# Changing a minibinder against a MEKHLA domain

## The starting design

The target is a MEKHLA domain-containing protein from Actinomycetes, and the binder is a helical minibinder of 68 residues. All structures and binding effects here are model predictions, and experiments might show otherwise.

Target sequence: MYDSEFLALLVGSYRRLTGESMIPKSVRADVDMAHWLYHEAPFGILVHDTSPEPRFVYANRAAQSFFECGRDDMVGMTSAMSAPEGNREARREFMDGVTKHGYRTGYTGIRRALTGRLFWIEDVTVWNLVDEAATVHGQAALIPRVRPA

Starting binder: SWIEDIAEWLREQNPRLADEFEARFAEDPTEEGFEEAALELFEKYGDSDDPNTRLVATLLLPAARPGF

Predicted complex (target, then binder):
Amino acid sequence: MYDSEFLALLVGSYRRLTGESMIPKSVRADVDMAHWLYHEAPFGILVHDTSPEPRFVYANRAAQSFFECGRDDMVGMTSAMSAPEGNREARREFMDGVTKHGYRTGYTGIRRALTGRLFWIEDVTVWNLVDEAATVHGQAALIPRVRPA
Amino acid sequence: SWIEDIAEWLREQNPRLADEFEARFAEDPTEEGFEEAALELFEKYGDSDDPNTRLVATLLLPAARPGF
Repeated sequence: MYDSEFLALLVGSYRRLTGESMIPKSVRADVDMAHWLYHEAPFGILVHDTSPEPRFVYANRAAQSFFECGRDDMVGMTSAMSAPEGNREARREFMDGVTKHGYRTGYTGIRRALTGRLFWIEDVTVWNLVDEAATVHGQAALIPRVRPA
Repeated sequence: SWIEDIAEWLREQNPRLADEFEARFAEDPTEEGFEEAALELFEKYGDSDDPNTRLVATLLLPAARPGF
């Protein structure tokens, strides 16, 4: 079920931070954007909350496909469960940039699907979901492509 | 190091939080100690009435404990 306030936050925070829309220009302005992002977008979208052990609160169909799991498997899962230990320092250095600048692009790293299969995520953008009142709701990742490990 | 870089950022954003963070981190100057210091600040100030204090304490935790 899409929450219009959540989707407005997702799209709005991306635009406020990067200066660009996360929606490709080829997408018609009259589409149902919440539907398009969830069902049609060719890129993965993952969002986790601000709890000390962050949990995924949103994963679109592309992200579910990349991680080989359904929505109910992914939403509520702790986000740390998907990352292999071996890329920890590079991941922390990337996240340093997200903290300092609100977003960062170009992350490439190995992830583990729910089935155990390793795969690469490439050219990932991570941004903070900060609303216009400066309240932080979580972090989002946009995953444009993956490849086998 | 990313620890030093985030600590410098914290000092720039909120000097009083930085003082508290550094005092707690000094008790255990490891990656785990950094995570614990960040967690403690978030527990203490994540609901702060001061918008900057609340924002900075919240942003600090995923730097120490990435969700992605």

The binder's first helix lies against the target's helical residues Arg92, Asp96, Thr99 and Lys100. Its third and fourth helices meet at the target's loop residue Pro52, and the fourth also touches Val136 and Gln139. A short tail ends in Phe68, which sits among the target's strands.

Each variant is made from, and compared with, the best design so far, called the template.

## L59P and A64P

Q: In the binder's fourth helix, Leu59 rests on the target's Asn128 and Val136, and the backbone of Ala64 hydrogen-bonds to the target's Arg92. Does making both proline strengthen predicted binding?

A: No, predicted binding gets much weaker, and the model cannot place the binder reliably. Proline lacks the amide hydrogen used in helical hydrogen bonds, so the helix may be distorted. Neither change can be blamed individually.

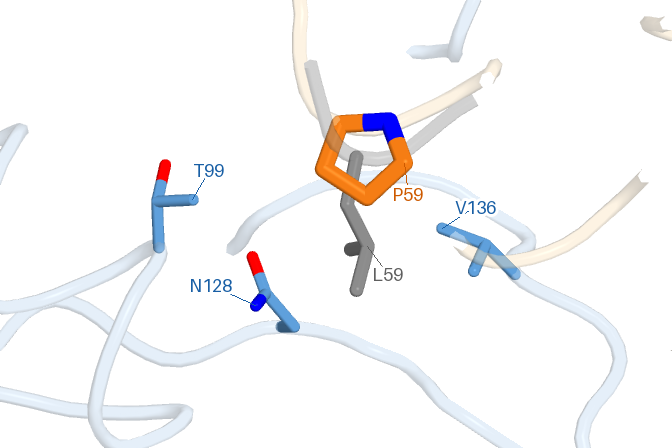
L59P laid onto the template's pose near the target's Thr99, Asn128 and Val136, with the old side chain gray, the new one orange and target residues blue. These views use one predicted model apiece and draw its polar contacts as dashes; the description keeps to bonds found in a majority of the models.

## F68M

Q: The binder's Phe68 nestles among the target's Leu46, His48, Phe56, Met95, Val126 and Gln139 to Ala141, with backbone hydrogen bonds to Arg91 and Arg111. Is F68M predicted to bind worse than the template?

A: Yes, far worse, with no dependable pose. Methionine is hydrophobic too, but its flexible chain probably cannot fill this pocket as a broad, flat ring does.

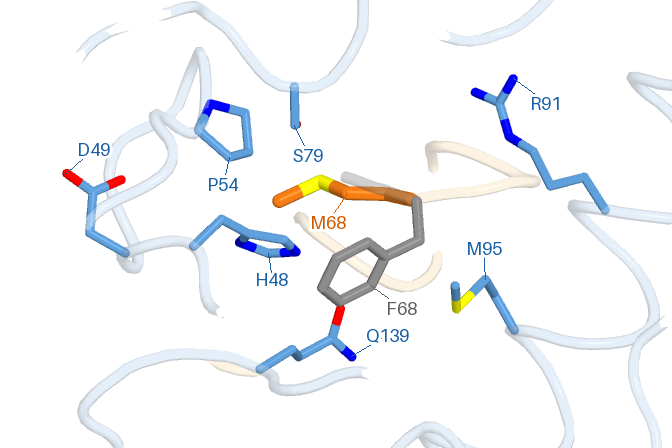
F68M laid onto the template's pose, with target residues including His48, Arg91, Met95 and Gln139.

## A37V and L55A

Q: Ala37, in the binder's third helix, has no lasting target contact, while Leu55, in the fourth, grazes the target's Ala134 and Val136. Are A37V and L55A together positive, negative or null for predicted affinity?

A: Positive, most likely, and this variant becomes the template. Val37 and Ala55 contact the target much as their predecessors do. Elsewhere, the binder's Arg65 gains a salt bridge to the target's Glu53, while binder Glu31 loses target Arg88 and binder Ala63 loses target Thr99. The helices may settle differently, but the credit cannot be divided between the changes.

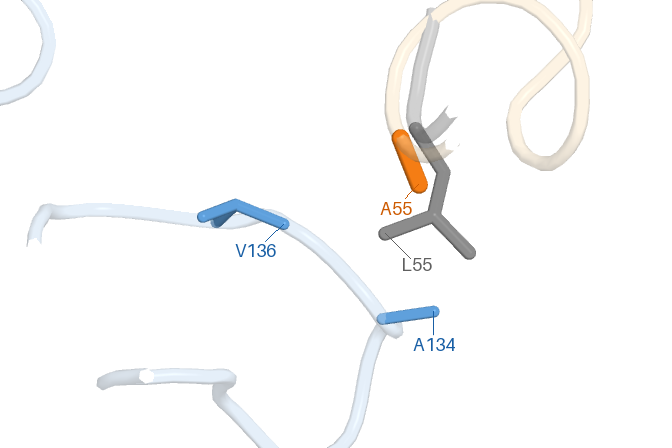
L55A beside the target's Ala134 and Val136.

## E36R

Q: Glu36, in the binder's third helix, makes no steady contact with the target. Should E36R be considered a predicted gain-of-binding variant?

A: No, it is neutral in the model, so the template stands. Arg36 finds no partner either, which probably explains why reversing the charge matters so little.

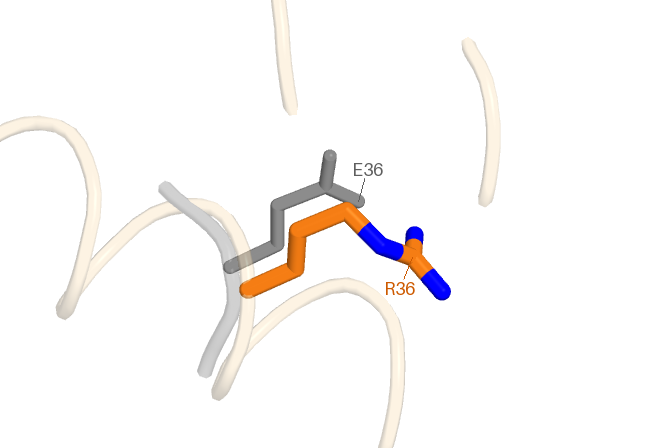
E36R, with no target residue close enough to draw.

## A7L

Q: Ala7, in the binder's first helix, has no regular partner on the target. After A7L, does predicted binding go down?

A: No, it stays about level, and Ala7 is retained. The longer leucine also makes no steady target contact, so it appears to add nothing to this interface.

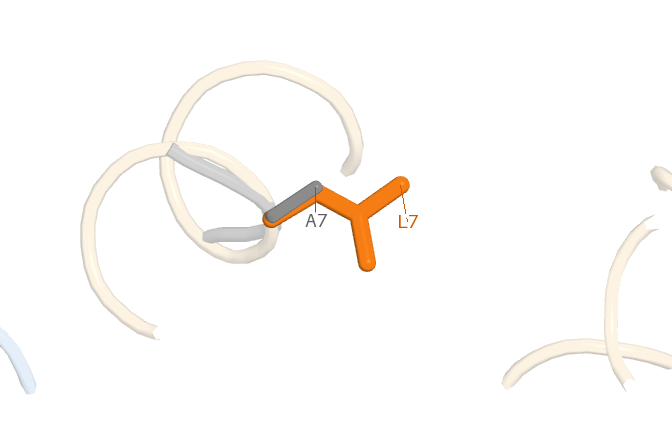
A7L, with no target residue within drawing range.

## E35I

Q: Glu35, in the binder's third helix, forms a salt bridge with the target's Arg92. Does E35I tighten or loosen the modelled complex?

A: It loosens the modelled complex. Ile35 only brushes Arg92, and the binder's Leu61 comes away from the target's Pro52. The likely cost is the lost charge pairing, which a hydrocarbon side chain cannot replace.

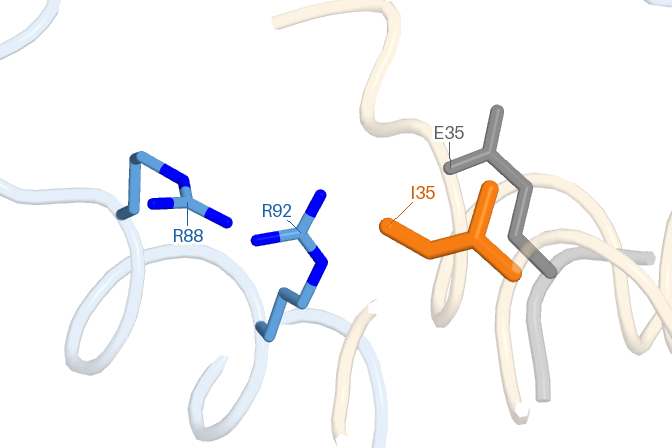
E35I with the target's Arg88 and Arg92.

## L59F

Q: The binder's Leu59 lies against the target's Asn128 and Val136, and its backbone now hydrogen-bonds to Thr99. Does L59F strengthen predicted binding?

A: No, predicted binding gets much weaker. Phe59 keeps those contacts and also reaches the target's Val130, so the contacts alone do not explain the loss. The rigid ring may fit awkwardly where leucine fits comfortably.

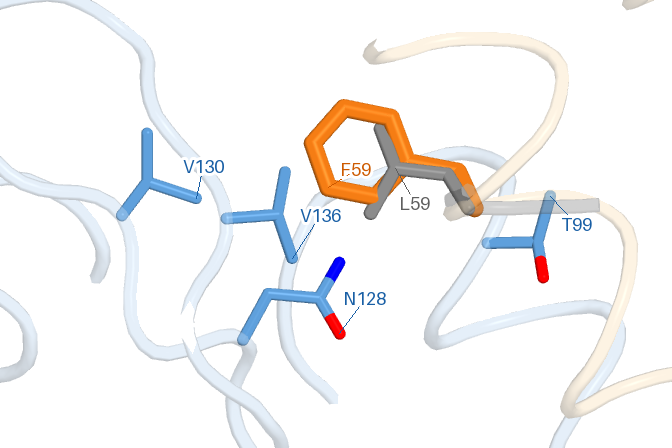
L59F among the target's Thr99, Asn128, Val130 and Val136.

## L39A

Q: Leu39, in the binder's third helix, presses against the target's Pro52. Is L39A expected to bind worse than the template?

A: Yes, far worse, and the model settles on no trustworthy pose. Alanine is probably too short to cover the nonpolar proline ring, and it may also leave a gap between the binder's own helices.

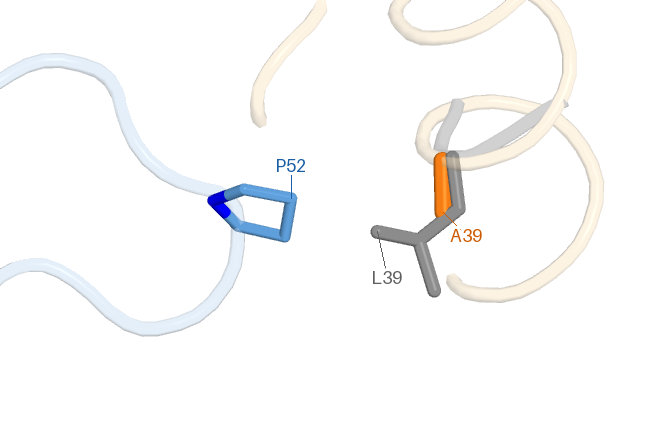
L39A laid onto the template's pose beside the target's Pro52.

## S1D and E36R

Q: Neither Ser1, at the binder's amino terminus, nor Glu36, in its third helix, stays in touch with the target. How do S1D and E36R together rate for predicted affinity: positive, negative or null?

A: Null, most likely, so neither is kept. Both new side chains lack steady target contacts, which suggests their charges matter little here. The backbone of the binder's Phe68 loses its bond to the target's Arg91 at no evident cost.

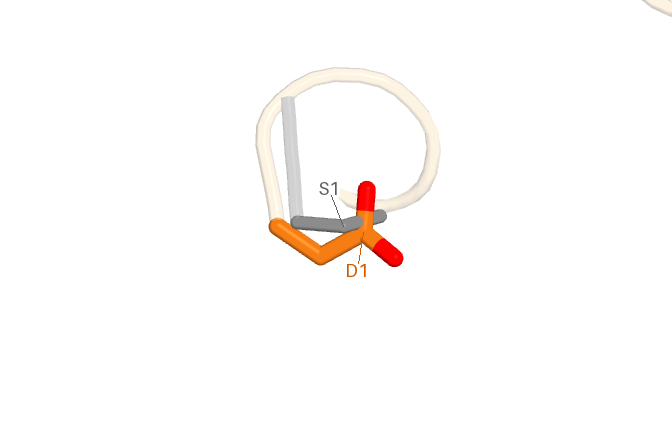
S1D, with no target residue near enough to show.

## P62T

Q: Pro62, in the binder's fourth helix, sits against the target's Gln139. Does P62T count as a gain-of-binding variant in the model?

A: Yes, it gains predicted binding and becomes the template. Thr62 still touches Gln139, and the binder's Arg54 gains a hydrogen bond to the target's Thr135. The backbone bond to the target's Arg92 moves from Ala64 to Ala63, while binder Leu59 loses its bond to target Thr99 and binder Pro66 leaves Arg92. Threonine restores an amide hydrogen, which may let the helix sit more favorably.

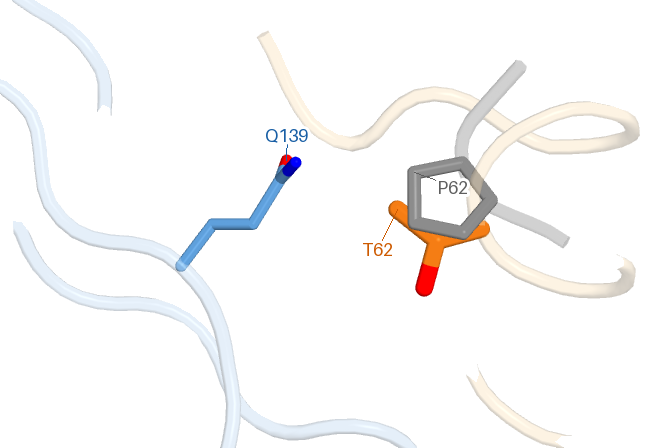
P62T against the target's Gln139.

## F68N

Q: In the current template, the binder's Phe68 contacts the target's Leu46, His48, Val126 and Gln139 to Ala141, and its backbone bonds to Arg91. Does predicted binding fall after F68N?

A: Yes, it falls steeply. Asn68 has a backbone hydrogen bond to the target's Arg111, but the pocket packing is gone. New contacts from binder Ala64 to target Arg92 and binder Pro66 to target Arg91 do not compensate, and binder Asp5 nears the like-charged target Asp96. Together with F68M, this suggests the pocket favors a large aromatic ring.

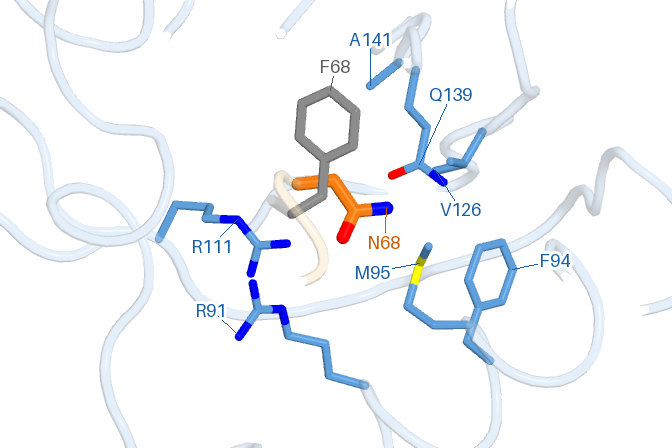
F68N with target residues including Arg91, Arg111, Val126 and Gln139.

## R65A

Q: Arg65, in the binder's tail, lies along the target's Pro52 and hydrogen-bonds to its backbone. In the model, does R65A tighten or loosen the complex?

A: It greatly loosens the modelled complex. Ala65 merely skims the target's Pro52 and Pro54, the binder's Phe42 loses Pro52, and binder Asp5 approaches target Asp96. The tail gains contacts, from Pro66 to the target's Arg92 and from Gly67 to its His48. These apparently cannot replace a long side chain that both covers the loop and donates a hydrogen bond.

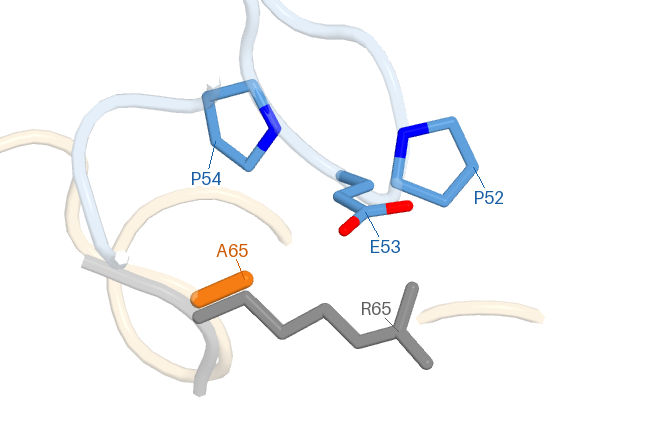
R65A beside the target's Pro52, Glu53 and Pro54.

## A63L

Q: Ala63, in the binder's fourth helix, makes a backbone hydrogen bond to the target's Arg92. Is A63L predicted to strengthen binding?

A: No, predicted binding gets weaker. Leu63 keeps the bond and reaches the target's Asp96, but the binder's Ile6 loses Asp96 and Thr99, and its Gly67 loses a backbone bond to the target's Ser79. The added bulk may crowd the first helix away.

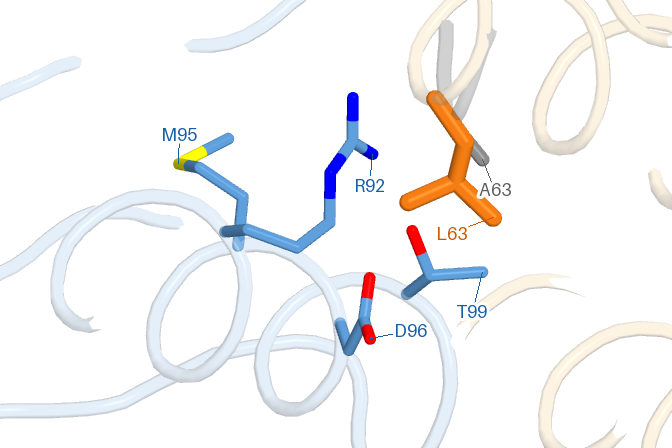
A63L near the target's Arg92, Met95, Asp96 and Thr99.

## R65K

Q: The binder's Arg65 both covers the target's Pro52 and bonds to its backbone. Is R65K a worse binder than the template in the model?

A: No, it is predicted to be about equivalent, and arginine stays. Lys65 makes both interactions, although the binder's Phe42 loses Pro52. Set beside R65A, this suggests that a long, positively charged hydrogen-bond donor is enough.

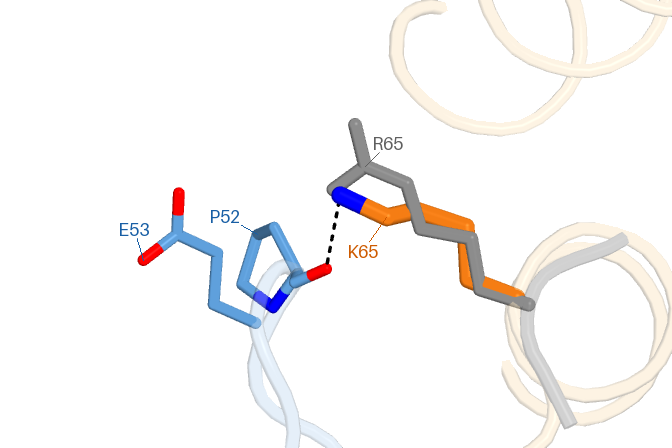
R65K beside the target's Pro52 and Glu53.

## W2Y

Q: Trp2, in the binder's first helix, leans on the target's Arg92. Is W2Y positive, negative or null for computed affinity?

A: Null, most likely, so tryptophan stays. Tyr2 also leans on Arg92, probably because either aromatic face suits arginine. Elsewhere, binder Phe68 gains target Met81, binder Gly67 loses target Ser79, and binder Asp5 nears target Asp96, with little net effect.

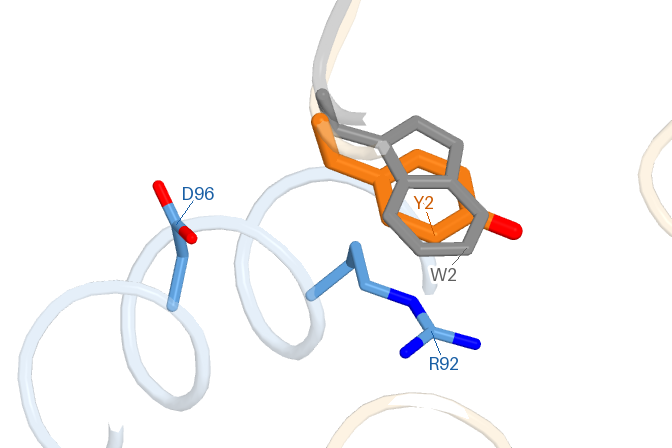
W2Y with the target's Arg92 and Asp96.

## A7L with Thr62 present

Q: Ala7, in the binder's first helix, still has no steady target contact, but the template now carries P62T. Should A7L be considered a predicted gain-of-binding variant here?

A: Yes, it gains predicted binding and becomes the template. Leu7 has no steady target contact either, while binder Phe68 gains target Met81 and binder Gly67 loses target Ser79. W2Y shows those same shifts without a gain, so the contacts do not explain the result. Since A7L is neutral with Pro62, any benefit may be indirect and depend on the surrounding sequence.

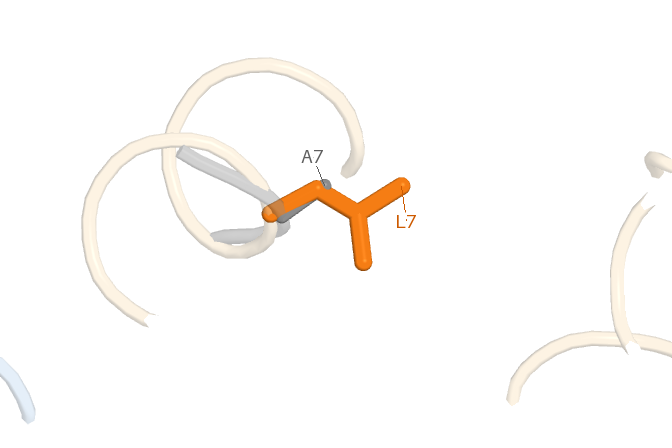
A7L, with no target residue close enough to appear.

## The resulting design

The best design carries A7L, A37V, L55A and P62T. It is predicted to bind far better than the starting design, and the model is confident of its interface.

Final binder: SWIEDILEWLREQNPRLADEFEARFAEDPTEEGFEEVALELFEKYGDSDDPNTRAVATLLLTAARPGF

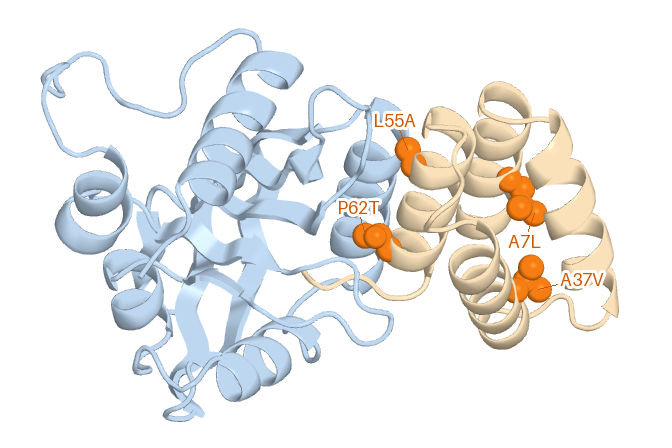
The whole final complex, with the target pale blue, the binder pale orange and the side chains that differ from the start as orange spheres.

## What this target wants

The predictions favor an aromatic ring at binder position 68, filling the pocket lined by the target's Leu46, His48, Val126 and Ala141. Methionine and asparagine both fare badly there. Around the target's Pro52, they favor a sizeable hydrophobic side chain such as leucine at binder position 39, and arginine or lysine at 65. Shortening either to alanine is very costly in the model.

Along the binder's fourth helix, the predictions prefer leucine to phenylalanine at 59, threonine to proline at 62, and alanine to leucine at 63. They also disfavor introducing prolines at 59 and 64 together. Near the target's Arg92, tryptophan or tyrosine serves at binder position 2, and glutamate is preferred to isoleucine at 35, although its salt bridge is not a steady part of the final interface.

The charge changes tried at binder positions 1 and 36 make little predicted difference. Leu7 and the pair Val37 and Ala55 are favored in this design, but they hardly touch the target, so their benefit may not transfer to another binder.